# Fitting a nanobody to the loops of an HNH endonuclease

How does a binder grip a surface made mostly of loops, where acidic side chains and exposed backbone lie beside greasy rings? Burying a ring pays, but burying a polar group without a partner costs. That is our problem on this HNH endonuclease from Bacillota.

The target: MHDIQESIKAQRKYCEEHQDPHFAPNDGRCWSCNQNIYVPGHHVWKGKSDGRESSGITVEKAGRELVTGCPHCFRSYCD

Our starting nanobody: QVQLVESGGGLVQAGGSLRLSCAASGSTSGISLMGWYRQAPGKQRDFLAVISSRGKTYYADSVKGRFTISRDNAKNTAYLQMNSLKVEDTAVYYCAAFVDGPDQTRYWGQGTQVTVSS

Predicted complex (target, then binder):
Amino acid sequence: MHDIQESIKAQRKYCEEHQDPHFAPNDGRCWSCNQNIYVPGHHVWKGKSDGRESSGITVEKAGRELVTGCPHCFRSYCD
Amino acid sequence: QVQLVESGGGLVQAGGSLRLSCAASGSTSGISLMGWYRQAPGKQRDFLAVISSRGKTYYADSVKGRFTISRDNAKNTAYLQMNSLKVEDTAVYYCAAFVDGPDQTRYWGQGTQVTVSS
């Protein structure tokens, strides 16, 4: 399931419980490609869309794994 | 596919030191972070430290000042230097690697036991 607000809450809870650093943008908006990481979008490579669809991060995944980068453009948030 | 192999665990007296190593193999060019976690009996796996491919480090407050993470990118290997060990540090220590990509995949090693005796 995709839900931006629930994923934001889930990732914050995950990082608090595991004491992991919170790398993901606070509102889910990727500053590199301007898409929200928590919903489906379009694959972007080197600033260009290639027309392929990309999956966003589901609420379930945001609640069980550390988010370290954008699923759409692969920008790392850890550097 | 990324495979992680930990080494350096063992038995050590309180106040002592250990150095853990984690060698990554396989498709390693996409690894954005390498890190260390631990799990004590009856507890969830806890974050200790991570290091990015550019050398930026992040530590849990509980180990800051005692543990140091480092990385050799040429060897695809991360290290955890553990000093001033306490009985409370007894746990299975796991290496993790985070791979860039659409699925945000995290790979885990098999774990290495660290036992700190008084």
């Amino acid at each position: 399931m995709h839900d931006i607000q629930e994923s934001i809450k889930a990732q914050r809870k995950y990082c608090e419980e595991h004491q992991d650093p919170h790398f993901a943008p606070n509102d889910g908006r990727c500053w590199s490609c301007n898409q929200n990481i928590y919903v489906p979008g379009h694959h972007v490579w080197k600033g260009k869309s290639d027309g392929r669809e990309s999956s966003g991060i589901t609420v379930e995944k945001a609640g069980r794994e550390l988010v370290t980068g954008c699923p759409h453009c692969f920008r790392s948030y850890c550097d | 596919q990324v495979q992680l192999v930990e080494s350096g665990g063992g038995l050590v007296q309180a106040g002592g030191s250990l150095r853990l190593s984690c060698a990554a193999s396989g498709s390693t060019s996409g690894i954005s972070l390498m890190g260390w976690y631990r799990q004590a009996p009856g507890k969830q796996r806890d974050f200790l430290a991570v290091i990015s491919s550019r050398g930026k480090t992040y530590y849990a407050d509980s180990v800051k000042g005692r543990f140091t993470i480092s990385r050799d990118n040429a060897k695809n290997t991360a290290y955890l230097q553990m000093n001033s060990l306490k009985v409370e540090d007894t746990a299975v220590y796991y290496c993790a690697a985070f791979v860039d990509g659409p699925d945000q995949t995290r790979y885990w090693g098999q774990g290495t036991q660290v036992t700190v005796s008084s």

Numbering runs sequentially along each chain, with no antibody scheme. Every structure and binding outcome here is a prediction, with no measurement behind it.

At the start, the nanobody's framework meets target E17 through P21, CDR2 faces target F23, C78 and D79, and CDR3 reaches target L66, T68 and F74. Each round mutates the best design so far, which we call the reference. Mutated residues always belong to the binder.

## Round 1: S53->D and Y58->H

Computationally, the binder carrying these CDR2 mutations compares unfavorably with the reference. S53 grazes target D79, while Y58 rests on target F23 and hydrogen-bonds to the C78 backbone. The variant cannot be placed reliably, so repulsion between the aspartates is only a guess.

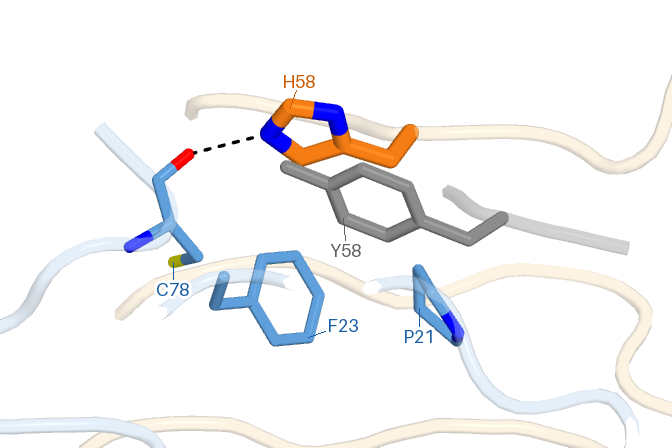
Y58->H near target P21, F23 and C78, with the old side chain gray, the new one orange and target residues blue. Dashes in these pictures mark polar contacts in a single prediction; the description keeps to bonds found in a majority of the models.

## Round 2: S52->M

For S52->M, the prediction is weakened binding. This CDR2 serine hydrogen-bonds to target D79, which methionine's side chain cannot do. That may be the cost, though no trustworthy complex emerges.

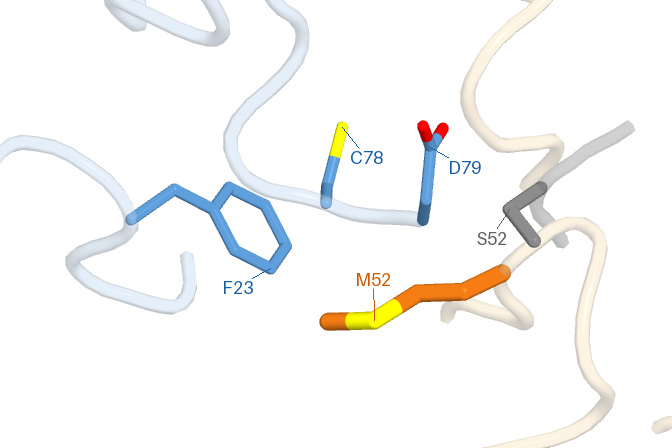
S52->M near target F23, C78 and D79.

## Round 3: D100->L

The D100->L variant is expected to gain affinity. In CDR3, aspartate hardly reaches target S76, whereas leucine settles against it, plausibly because it is easier to bury. Binder Q104 trades some contact with target T68 and G69 for I57, and binder R106 picks up target R64 and E65. This becomes the reference.

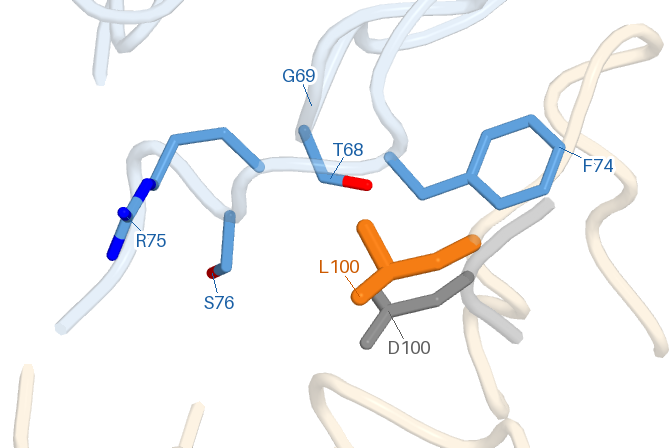
D100->L near target T68, G69, F74, R75 and S76.

## Round 4: D103->E and R106->V

With these CDR3 mutations applied, predicted binding is about maintained. Position 103 bonds to target K61 through its backbone either way. Valine still touches target E65 but lacks arginine's hydrogen bonds to Y14 and the R64 backbone, hinting that these are dispensable. The reference stays.

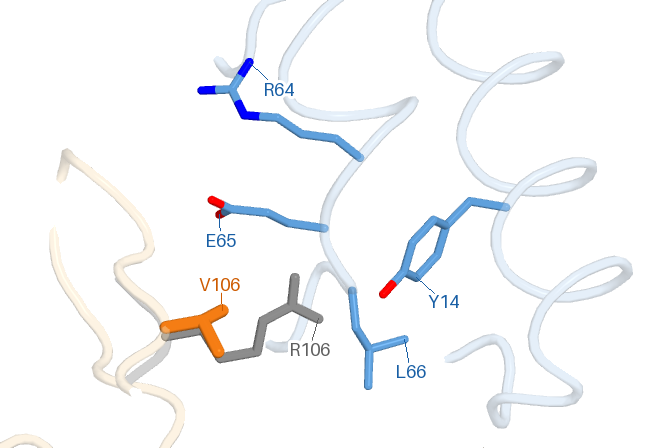
R106->V near target Y14, R64, E65 and L66.

## Round 5: V50->L and G101->I

Here the modelled binding is stronger than the reference's. In CDR2, valine only brushes target F23, while the longer leucine covers P21 and F23. In CDR3, isoleucine leans on target F74, which glycine scarcely meets, and binder P102 gives up that ring. Either mutation could help by burying nonpolar surface, and both carry forward.

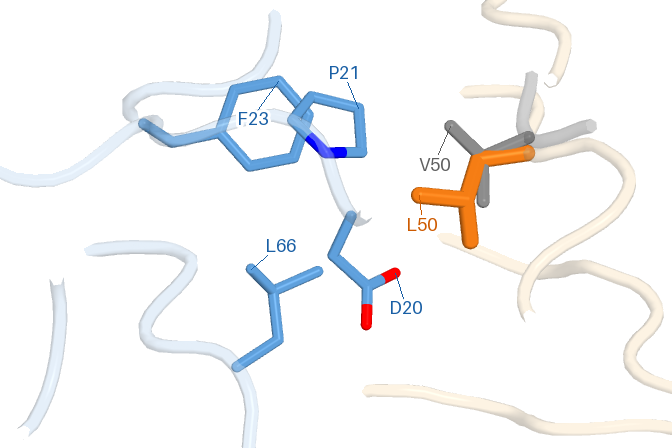
V50->L near target D20, P21, F23 and L66.

## Round 6: Y58->I and P102->R

Against the reference, this variant loses heavily on predicted affinity. Isoleucine keeps tyrosine's contact with target P21 and F23 but drops the hydrogen bond to the C78 backbone. R102 remains peripheral, like the proline, and binder I101 leaves target F74. We cannot divide the blame.

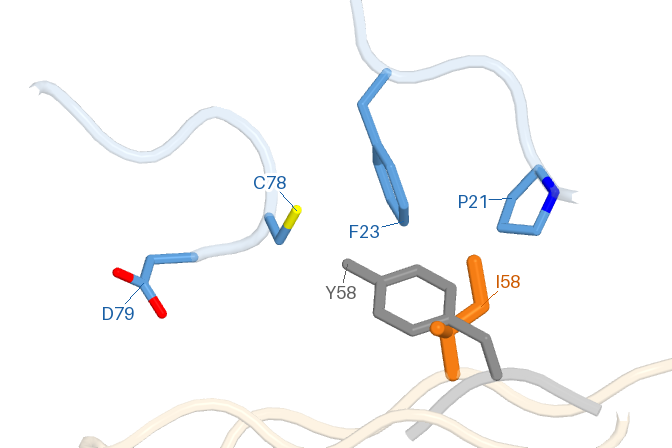
Y58->I near target P21, F23, C78 and D79.

## Round 7: Y58->E and Q104->L

Computationally, this pair binds less well than the reference. Glutamate also touches target P21 and F23 without bonding to C78. In CDR3, leucine lies against target I57, G69 and P71 but forfeits glutamine's hydrogen bonds to the T68 and G69 backbone. Either polar loss could matter.

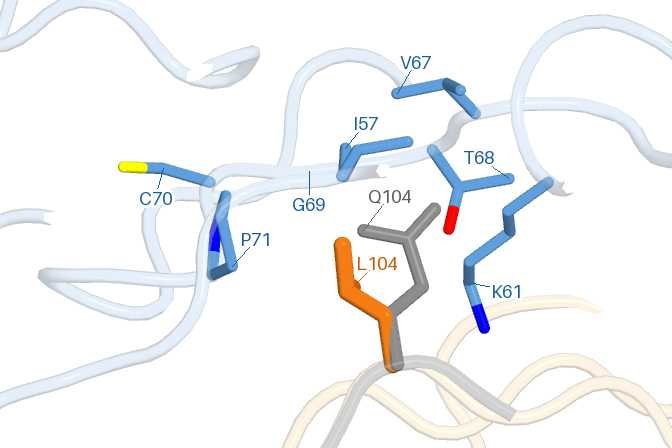
Q104->L near target I57, K61 and V67 through P71.

## Round 8: L33->Y and R54->V

The prediction for this pair is greatly weakened binding. In the reference, L33 of CDR1 sits against target C78, and R54 of CDR2 against target D79. Tyrosine may crowd its site, and valine removes a positive charge beside an acid, but the variant's placement is too uncertain to tell.

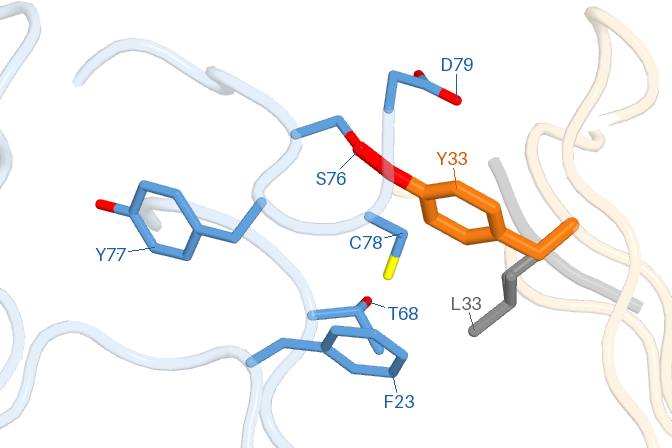
L33->Y near target F23, T68 and S76 through D79.

## Round 9: S52->K and T105->A

This variant is expected to lose much of its affinity, and it yields no dependable complex. T105 in CDR3 only skims target K61 and E65, so suspicion falls on the serine's lost bond to target D79. Lysine complements that charge but, like methionine, may be too long.

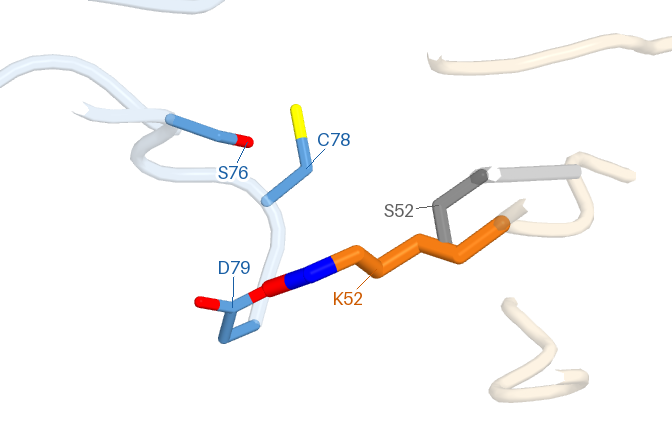
S52->K near target S76, C78 and D79.

## Round 10: L50->I and I101->L

With these isomers exchanged, predicted binding is sharply reduced. L101 still meets target F74, but I50 abandons target P21 and F23 and merely grazes L66. Branching close to the backbone probably suits position 50 poorly, although neither mutation is isolated.

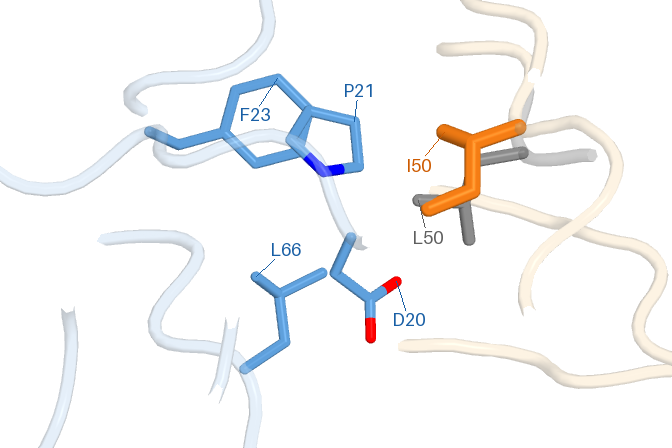
L50->I near target D20, P21, F23 and L66.

## Round 11: K56->R

The modelled binding of K56->R is on par with the reference, which we keep. Both CDR2 side chains are positive and only lightly touch target C78 and D79, so little changes.

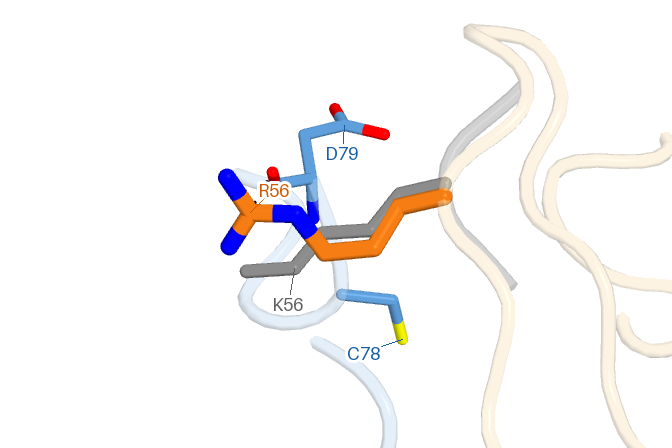
K56->R near target C78 and D79.

## Round 12: S52->G and Y58->L

Against the reference, this variant loses on computed affinity. Glycine gives up the hydrogen bond to target D79, and leucine the one to the C78 backbone, though it still covers P21 and F23. Binder R54 also comes near target R75, a like charge.

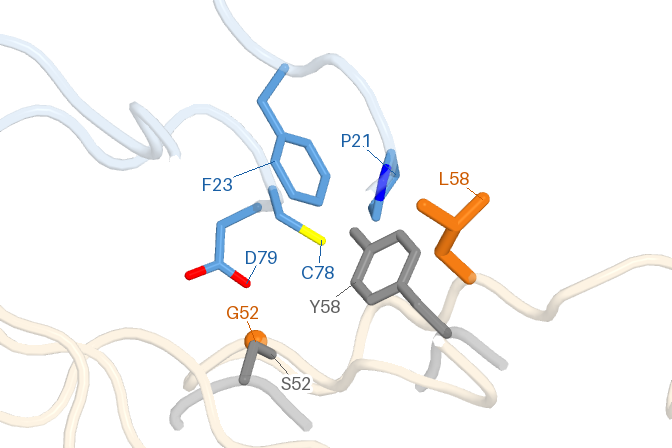
Y58->L and S52->G near target P21, F23, C78 and D79.

## Round 13: Y58->L

Computationally, Y58->L alone compares very unfavorably with the reference. Contact with target P21 and F23 survives and the C78 hydrogen bond goes, suggesting that nonpolar bulk cannot replace tyrosine. Binder R106 shifts into a salt bridge with target D20, without rescue. The contacts do not explain why adding S52->G is less damaging.

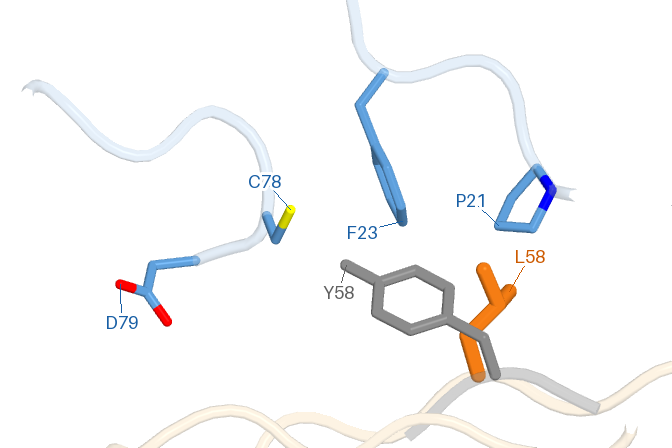
Y58->L near target P21, F23, C78 and D79.

## Round 14: G30->S and R106->G

For this pair, the prediction is improved binding. Position 30 in CDR1 has no lasting target contact either way. Glycine sheds arginine's bonds to target Y14 and R64 and hardly touches E65. Binder Y58 shifts its packing from target P21 to C78, and binder Q44 releases target E17. These contacts do not readily explain the gain. Both mutations enter the reference.

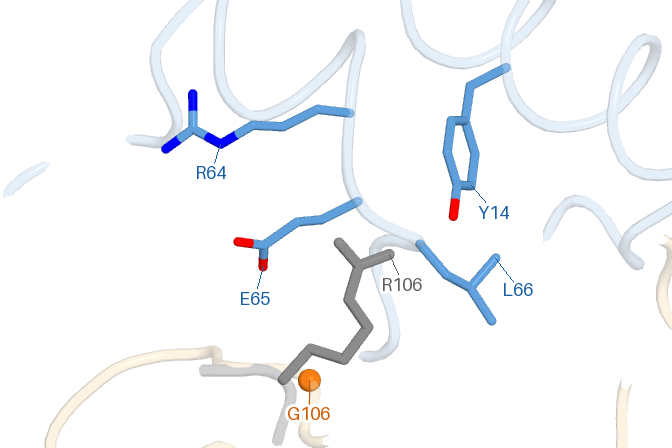
R106->G near target Y14, R64, E65 and L66.

## Round 15: S32->D and L50->V

This variant is expected to lose affinity. In CDR1, S32 has no steady partner; aspartate gains a hydrogen bond to target S76 but approaches the like-charged D79. Valine withdraws from target P21 and nearly from F23. Repulsion, lost packing or both may be responsible.

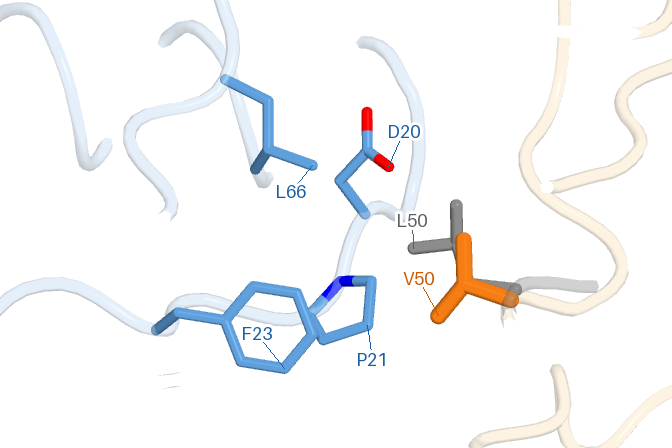
L50->V near target D20, P21, F23 and L66.

## Round 16: L33->M and G106->R

With these mutations applied, predicted binding is reduced. Methionine touches target C78 just as leucine does. Arginine regains target Y14, R64 and E65, and binder Y58 slides from C78 back toward P21. Restoring hydrogen bonds is thus no guarantee of improvement, though methionine may contribute to the loss.

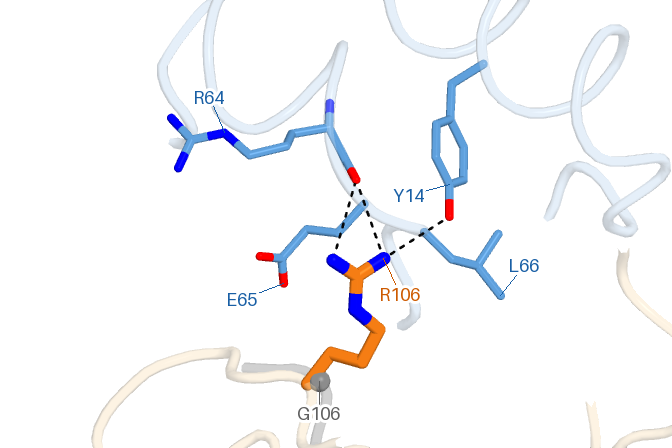
G106->R near target Y14, R64, E65 and L66.

## What this target wants

The best design comes from round 14 and carries G30->S, V50->L, D100->L, G101->I and R106->G. It is predicted to bind far better than the start, with a confidently modelled interface.

Its sequence: QVQLVESGGGLVQAGGSLRLSCAASGSTSSISLMGWYRQAPGKQRDFLALISSRGKTYYADSVKGRFTISRDNAKNTAYLQMNSLKVEDTAVYYCAAFVLIPDQTGYWGQGTQVTVSS

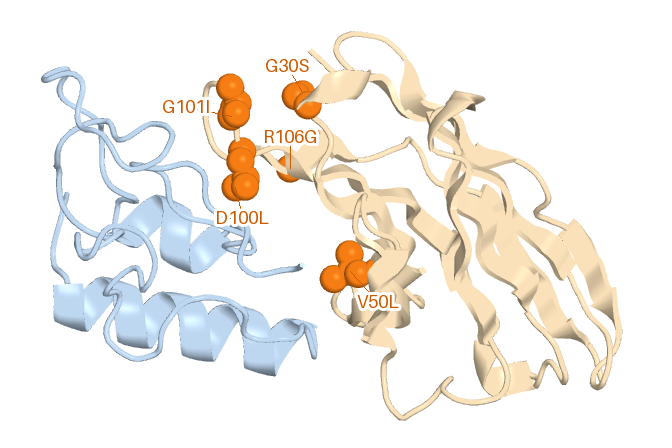
The final complex, with the target pale blue, the binder pale orange and side chains that differ from the start as orange spheres.

The predictions favor well-shaped nonpolar side chains: binder L50 on target P21 and F23, L100 on G69 and S76, and I101 on F74. Binder L33 on target C78 and F98 on L66 and T68 complete that packing. In the framework, Y37 and F47 hold target H18 through P21, though neither is varied here.

They also favor precise polar partners: tyrosine at binder 58 for target F23 and the C78 backbone, a small serine at 52 for D79, and probably glutamine at 104 for the T68 and G69 backbone. Lysine or arginine serves at 56, and 106 appears to need no long side chain.

They argue against bulk at 52 and against replacing Y58. More tentatively, since the evidence comes from paired mutations, they discourage valine or isoleucine at 50 and new acids near target D79.